Biochemist: An isoleucine on one helix of our target, an archaeal DUF302 domain-containing protein, meets a loop, a strand and a helix of an 89-residue minibinder.

The target sequence is: MVNVNSFLVDWTIRFLENKDAIRKEIVNIEKNVSGFDFAVHYMDKVKYFIIVSILVDRLFNEIKNEDYIGFITLNNLANIRFTVSNWKRLIGFKSLNIFFVNPFSSLNKVWTINPYTHDKICDKTSLELGLKSIAQMVESIGMEELNNKIKLLKEESVL

The starting binder is: LKTNIMVNPLQYNKEKQIFKFNVFEIKPDEGILLATVTVKKTDGELSILKLEKNSEDIEIDEKLVLKVLLVFIDIAEEDGATDQFPGDL

The two are predicted to dock like this:
């Protein structure tokens, strides 16, 4: 659990830095900030990130409606079902982005949703199948497979 | 404007106002990838820069798609939700 969390923090920071390589809008990245795994500082805002490999209800106690929040979760059916089941609550957080990741995907490795934004364009009957359709662009992964692949990666590494 | 069109934001260029999406039509039994669409926003309107159908047989209501994409883009930019685009254009 702890090893998985640290891996996902470092992986996500590299992902965000690579995405920012041309525009260089990130001022600073600060780890372990006030109950968040890391914070990304821009000139005009701060975005707070929580690694939540398995989405759970108590997560809502840790965020505020006005904050820029990123959840980093695994791309799998259980997390998609949690998102659909809690949709009504998630849309209350306008600046909440959920990043569904698989660092070991041979396809795309990330897809992202802002529930507030999607709720404005997608009817209820299309939501679950719609999210599942997007998720197929990234290979699925669970905690057991992720842990095993991290262990294999470390065994092959000098680090 | 709620439809059976689902969009997956892919890439974004803030300065040029260019946006790239995968666009799906959600039917009762399946989600169908219609196209990868690149659009440019100018003066509150979208124009298509590129439309890559997933299959030559696919028919796309382009007017509806652009309407959905414009609503999505306007909300995403207004509320700081452009992190939904995992890549840059």
């Amino acid at each position: 659990m702890v090893n998985v969390n640290s891996f996902l923090v470092d992986w996500t920071i590299r992902f965000l830095e690579n995405k920012d390589a041309i525009r260089k809008e990130i001022v600073n990245i600060e780890k372990n900030v006030s109950g968040f795994d890391f914070a990304v500082h821009y000139m005009d805002k701060v975005k707070y990130f929580i690694i939540v490999s398995i989405l759970v209800d108590r997560l809502f106690n840790e965020i505020k409606n006005e904050d820029y929040i990123g959840f980093i979760t695994l791309n799998n059916l259980a997390n998609i079902r949690f998102t659909v089941s809690n949709w009504k609550r998630l849309i209350g957080f306008k600046s909440l982005n959920i990043f569904f990741v698989n660092p070991f995907s041979s396809l795309n490795k990330v897809w992202t949703i802002n529930p507030y934004t999607h709720d404005k364009i997608c009817d209820k009957t299309s939501l679950e199948l719609g999210l599942k359709s997007i998720a197929q662009m990234v290979e699925s992964i669970g905690m057991e497979e992720l842990n095993n692949k991290i262990k294999l990666l470390k065994e092959e590494s000098v680090l | 404007l709620k439809t059976n069109i689902m969009v997956n934001p892919l890439q974004y260029n803030k300065e040029k106002q260019i946006f790239k999406f995968n666009v799906f039509e959600i039917k009762p039994d399946e989600g169908i990838l219609l196209a990868t669409v690149t659009v440019k926003k100018t003066d509150g309107e979208l124009s298509i820069l590129k439309l890559e159908k997933n299959s030559e047989d696919i028919e796309i209501d382009e007017k509806l798609v652009l309407k959905v994409l414009l609503v999505f883009i306007d909300i995403a930019e207004e509320d700081g939700a452009t992190d939904q685009f995992p890549g840059d254009l």

Structural biologist: That is the target's I121. Every structure and outcome here is computed rather than measured, so effects on binding are at best plausible estimates. Each variant is built on and compared with the reference, the best design so far.

Biochemist: What about swapping the binder's T to A at position 3 and V to K at position 71?

Structural biologist: T3, in a loop, pairs its backbone with target I121 and D123, while helical V71 rests on I121. The variant is computed to be unfavorable. A3 has no stable contact, although K71 keeps I121 and hydrogen-bonds to the backbone of target K120. Lost loop pairing may be responsible, but neither swap is isolated.

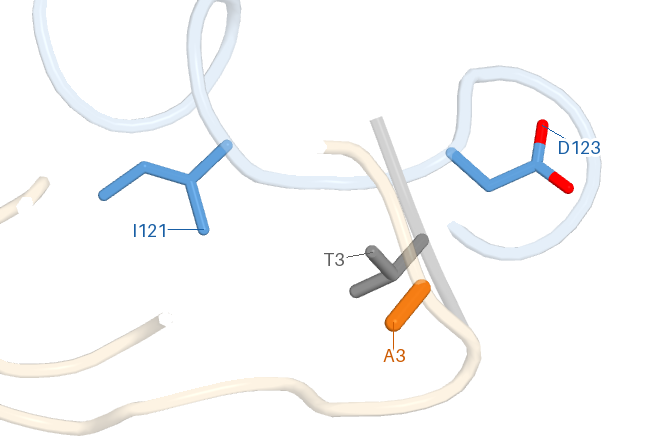
T to A at position 3 near target I121 and D123, with the old side chain gray, the new one orange and target residues blue. Here and below, any dashes link polar atoms that lie close in one sampled model; the text follows the consensus of the predictions, so the two can differ.

Biochemist: And K to E at position 2 with N to S at position 8?

Structural biologist: K2 forms a salt bridge with target D119 and touches C122 and D123; N8, on a strand, touches target I134. This pair is computed to be strongly unfavorable. S8 retains its contact, but E2 loses the bridge and sits near D123, suggesting repulsion between acids.

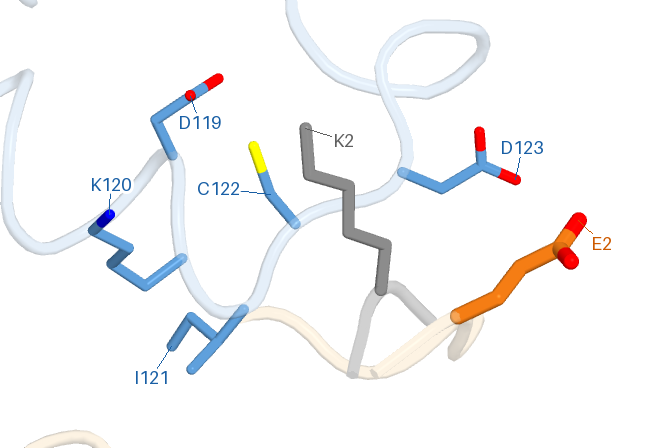
K to E at position 2, with target D119, C122 and D123.

Biochemist: What does D to E at position 83 do?

Structural biologist: D83, in the binder's tail, pairs with target K47. The swap is computed to be neutral. The longer acid keeps that salt bridge and also reaches target K19, N97 and F99, without evident benefit.

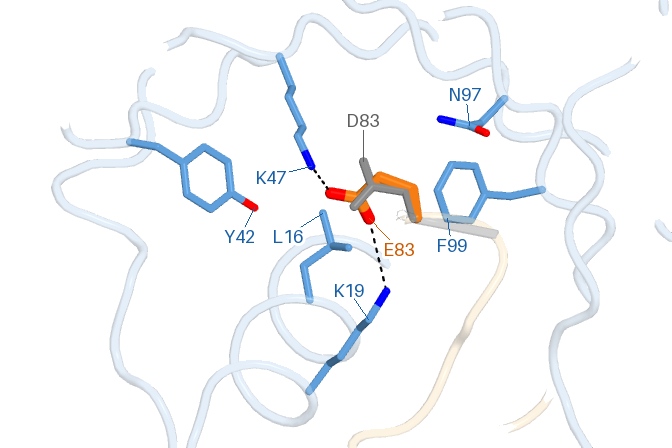
D to E at position 83, with target K19, K47, N97 and F99.

Biochemist: How about D to Y at position 88?

Structural biologist: D88 only grazes target K19 and R23. The computed result is essentially unchanged. Tyrosine lies against target I22 and R23, but contacts with target S95 and N114 disappear elsewhere, perhaps offsetting that.

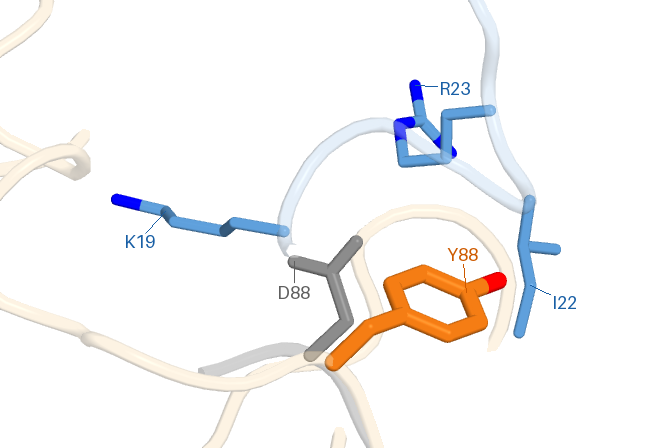
D to Y at position 88, with target K19, I22 and R23.

Biochemist: Take I to L at position 26 with T to Y at position 82.

Structural biologist: I26, on the second strand, covers target S126, L129 and G130; T82 brushes target K19. Together the swaps are computed to be unfavorable. L26 loses S126, Y82 finds no lasting partner, and binder K2 loses its salt bridge. Isoleucine's branching may fit this helix better, though tyrosine could equally be responsible.

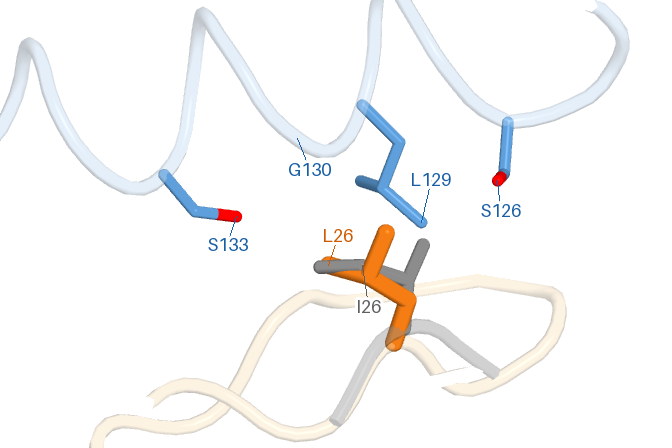
I to L at position 26, with target S126, L129 and G130.

Biochemist: What about F to I at position 85?

Structural biologist: F85 hydrogen-bonds through its backbone to target K19. This is computed to make little difference. I85 makes no consistent contact, while binder P86 now meets K19, so the ring seems dispensable.

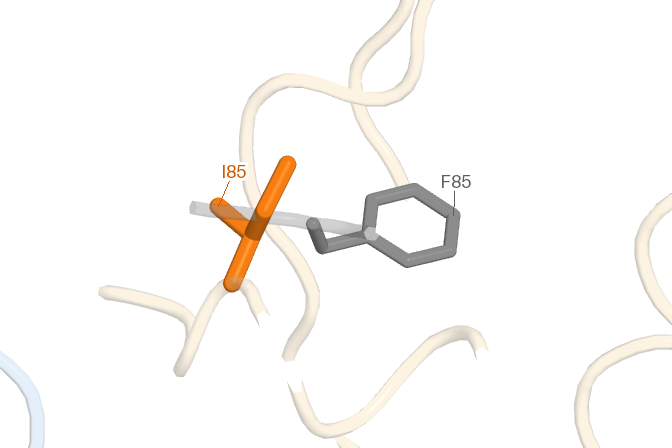
F to I at position 85, with no target residue close enough to draw.

Biochemist: And A to V at position 76 with Q to M at position 84?

Structural biologist: Helical A76 hardly reaches target T117; Q84, in the tail, contacts target I113 and N114. The combination is computed to be favorable and becomes the reference. V76 now meets T117, while M84 lies against target T112 and N114, with a backbone hydrogen bond to T112. The tail also gains hydrogen bonds to target N97 and a salt bridge to R23. Added nonpolar packing may settle this region, but the swaps cannot be credited separately.

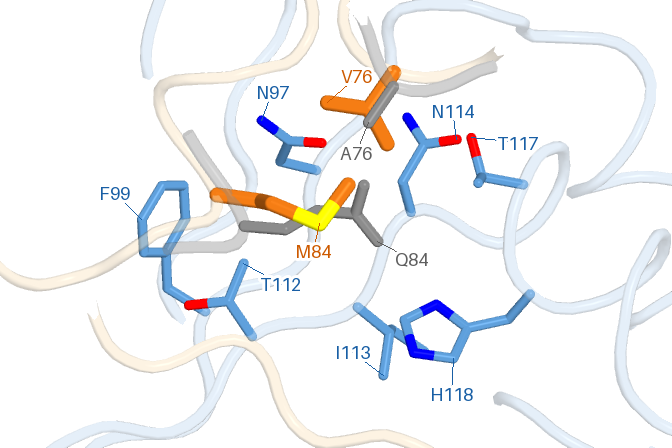
Q to M at position 84 and A to V at position 76, with target T112, N114 and T117.

Biochemist: On that reference, what about T to A at position 3 with D to E at position 88?

Structural biologist: T3 bonds to the backbone of target I121 and D123, and D88 now pairs with target R23. These swaps are computed to be unfavorable. A3 keeps only the backbone pairing with I121. E88 touches target K19 and R23 but loses the salt bridge and approaches the target's acidic D20. Either the missing hydroxyl or charge repulsion could matter.

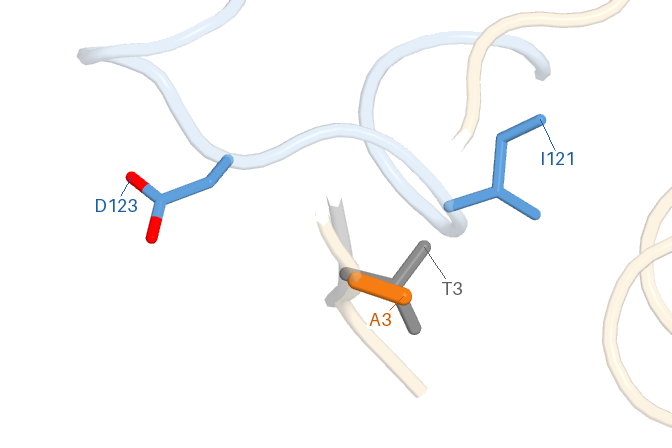
T to A at position 3, with target I121 and D123.

Biochemist: What happens with K to R at position 2 and M to G at position 84?

Structural biologist: K2 engages target D119, C122 and D123, and M84 covers target T112 and N114. The effect is computed to be strongly unfavorable. R2 preserves most of lysine's contacts, whereas G84 scarcely reaches the target and the tail's hydrogen bonds to target N97 vanish. Glycine, flexible and without a side chain, is the likelier cause.

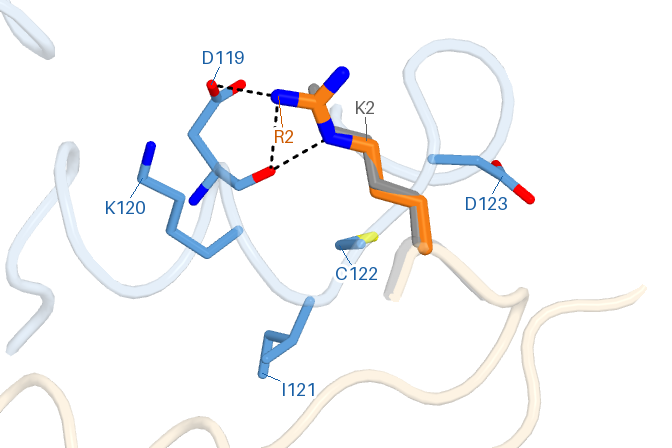
K to R at position 2, with target D119, C122 and D123.

Biochemist: And K to P at position 2 with D to E at position 83?

Structural biologist: K2 bridges to target D119; D83 engages target K19, K47 and N97. This variant is computed to be unfavorable. E83 keeps those partners, but P2 touches only target D123. Since E83 alone is neutral in the starting design, replacing lysine probably explains the drop.

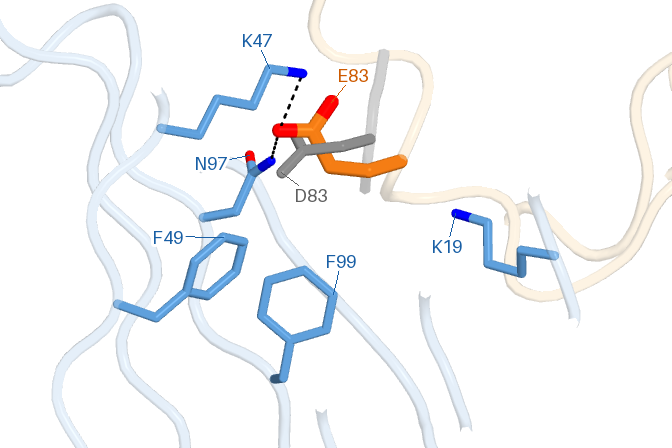
D to E at position 83, with target K19, K47, N97 and F99.

Biochemist: How about N to H at position 22 with G to N at position 80?

Structural biologist: N22, on the second strand, skims target M137, and G80 sits loosely by target K45, K47 and Y68. The pair is computed to be neutral. H22 settles against M137 while N80 stays peripheral. Gains and losses elsewhere may cancel.

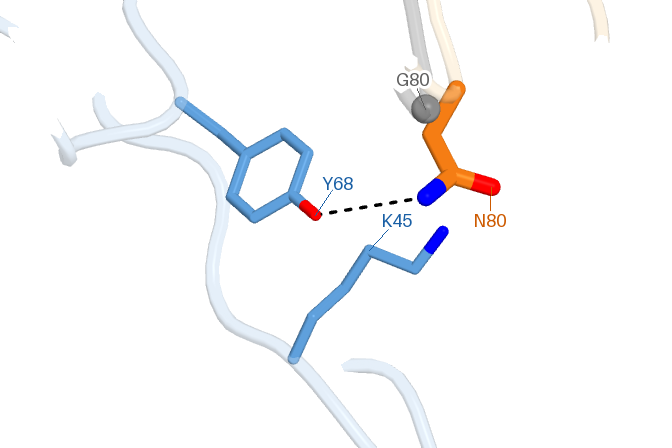
G to N at position 80, with target K45 and Y68.

Biochemist: What does D to Y at position 88 do on this reference?

Structural biologist: Here D88 has its salt bridge to target R23. Again the computed outcome hardly moves. Y88 rests on target I22 and R23, so packing apparently substitutes for charge pairing.

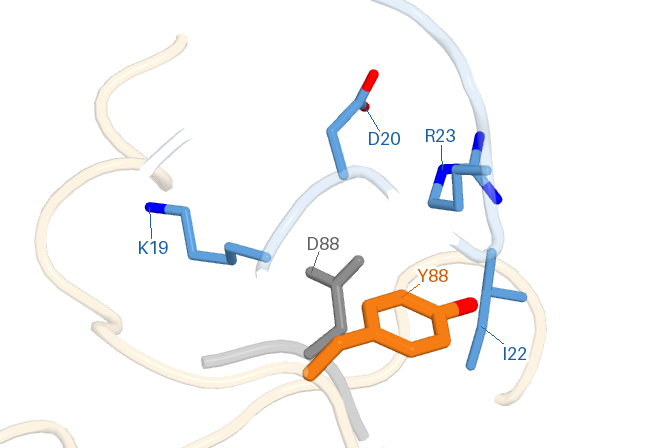
D to Y at position 88, with target K19, D20, I22 and R23.

Biochemist: And G to D at position 87?

Structural biologist: G87 makes glancing contact with target K19. The swap is computed to be neutral. D87 finds no steady partner, suggesting its charge goes unused.

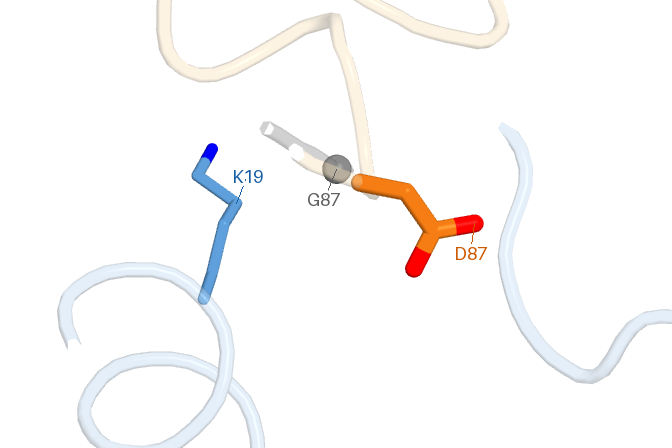
G to D at position 87, with target K19.

Biochemist: What about L to E at position 1?

Structural biologist: L1 lies at the fringe of target K120 and I121. No appreciable change is computed. E1 holds no stable contact, so this terminal side chain probably contributes little.

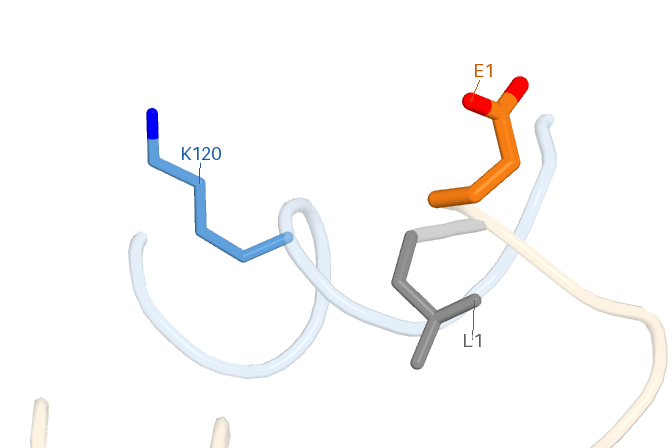
L to E at position 1, with target K120.

Biochemist: Take N to G at position 13 with F to A at position 24.

Structural biologist: Both sit on strands: N13 hydrogen-bonds to target R23, and F24 spans target S133, I134 and M137. The result is computed to be strongly unfavorable. G13 loses its contact, A24 just grazes S133, and binder K2 and T3 lose bonds too. Removing the ring plausibly uncovers a nonpolar patch, though glycine could also destabilize its strand.

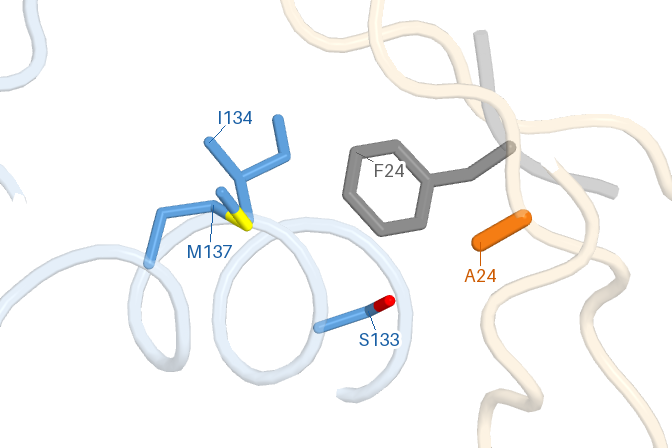
F to A at position 24, with target S133, I134 and M137.

Biochemist: What does D to N at position 79 do?

Structural biologist: D79, at the end of the binder's helix, touches target K94 and bonds through its backbone to S95. The swap is computed to be favorable and joins the reference. N79 keeps the same contacts, so they don't explain the gain. Elsewhere, binder M6 and M84 pick up target H118 and I113 respectively, while binder K2 loses a hydrogen bond. A neutral amide may suit the helix's partially negative end better than an acid.

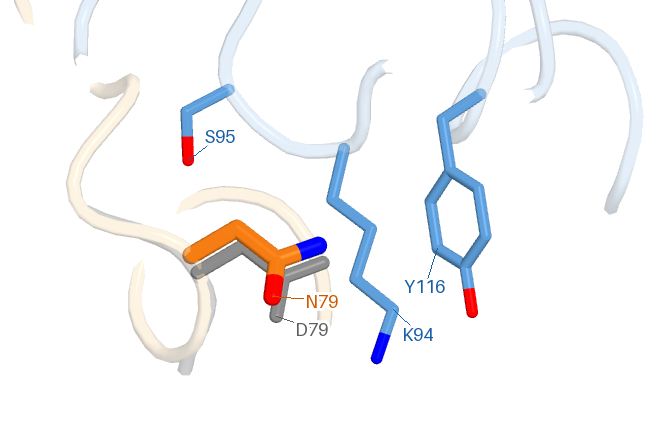
D to N at position 79, with target K94, S95 and Y116.

Biochemist: And V to A at position 76 with M to W at position 84?

Structural biologist: V76 touches target T117, and M84 lies along target N97, T112, I113 and N114. This pair is computed to be unfavorable. A76 nearly loses T117, while W84 shifts toward target K47, F49, Y68 and F99, giving up the backbone bond to T112. The ring may be too bulky for methionine's site, though losing valine could also contribute.

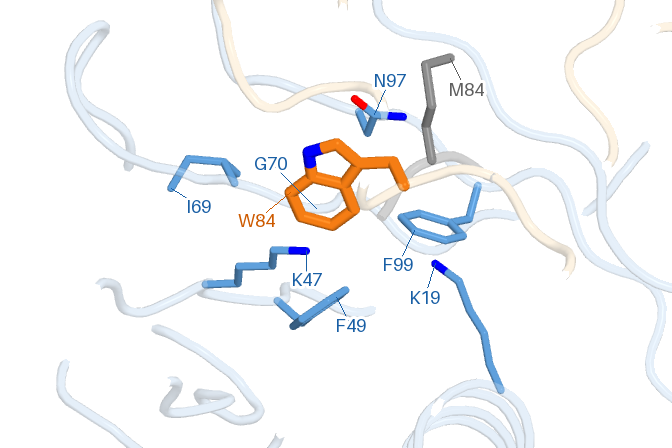
M to W at position 84, with target K47, F49, N97 and F99.

Biochemist: Which design comes out best overall?

Structural biologist: The one carrying A to V at position 76, D to N at position 79 and Q to M at position 84. It is computed to be far more favorable than the start, with a confidently predicted interface.

Its sequence is: LKTNIMVNPLQYNKEKQIFKFNVFEIKPDEGILLATVTVKKTDGELSILKLEKNSEDIEIDEKLVLKVLLVFIDIVEENGATDMFPGDL

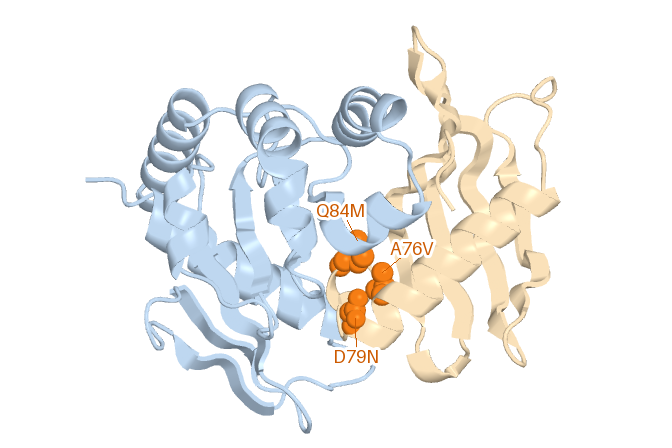
The final complex, with the target pale blue, the binder pale orange and side chains that differ from the start as orange spheres.

Biochemist: So what does this target want from a binder?

Structural biologist: The predictions favor nonpolar cover for its helices. Binder V7, V68, V71 and F72 surround target I121, while binder M6, F24 and I26 cover the helix running from target S126 to M137, although several of these roles rest on modelled contacts alone. At the binder's start, they favor positive K2 beside target D119 and D123, and T3 hydrogen-bonding to the target backbone.

Farther along, they favor valine at 76 against target T117, a neutral amide at 79, and flexible, nonpolar methionine at 84 along target T112 to N114. Either acid at 83 serves target K47, and binder positions 1, 22, 80, 85, 87 and 88 tolerate the swaps tried.

They argue against acid or proline at 2, alanine at 3 or 24, glycine or tryptophan at 84, and leucine at 26 combined with tyrosine at 82. Those warnings all come from paired swaps, so blame on any single residue remains an inference.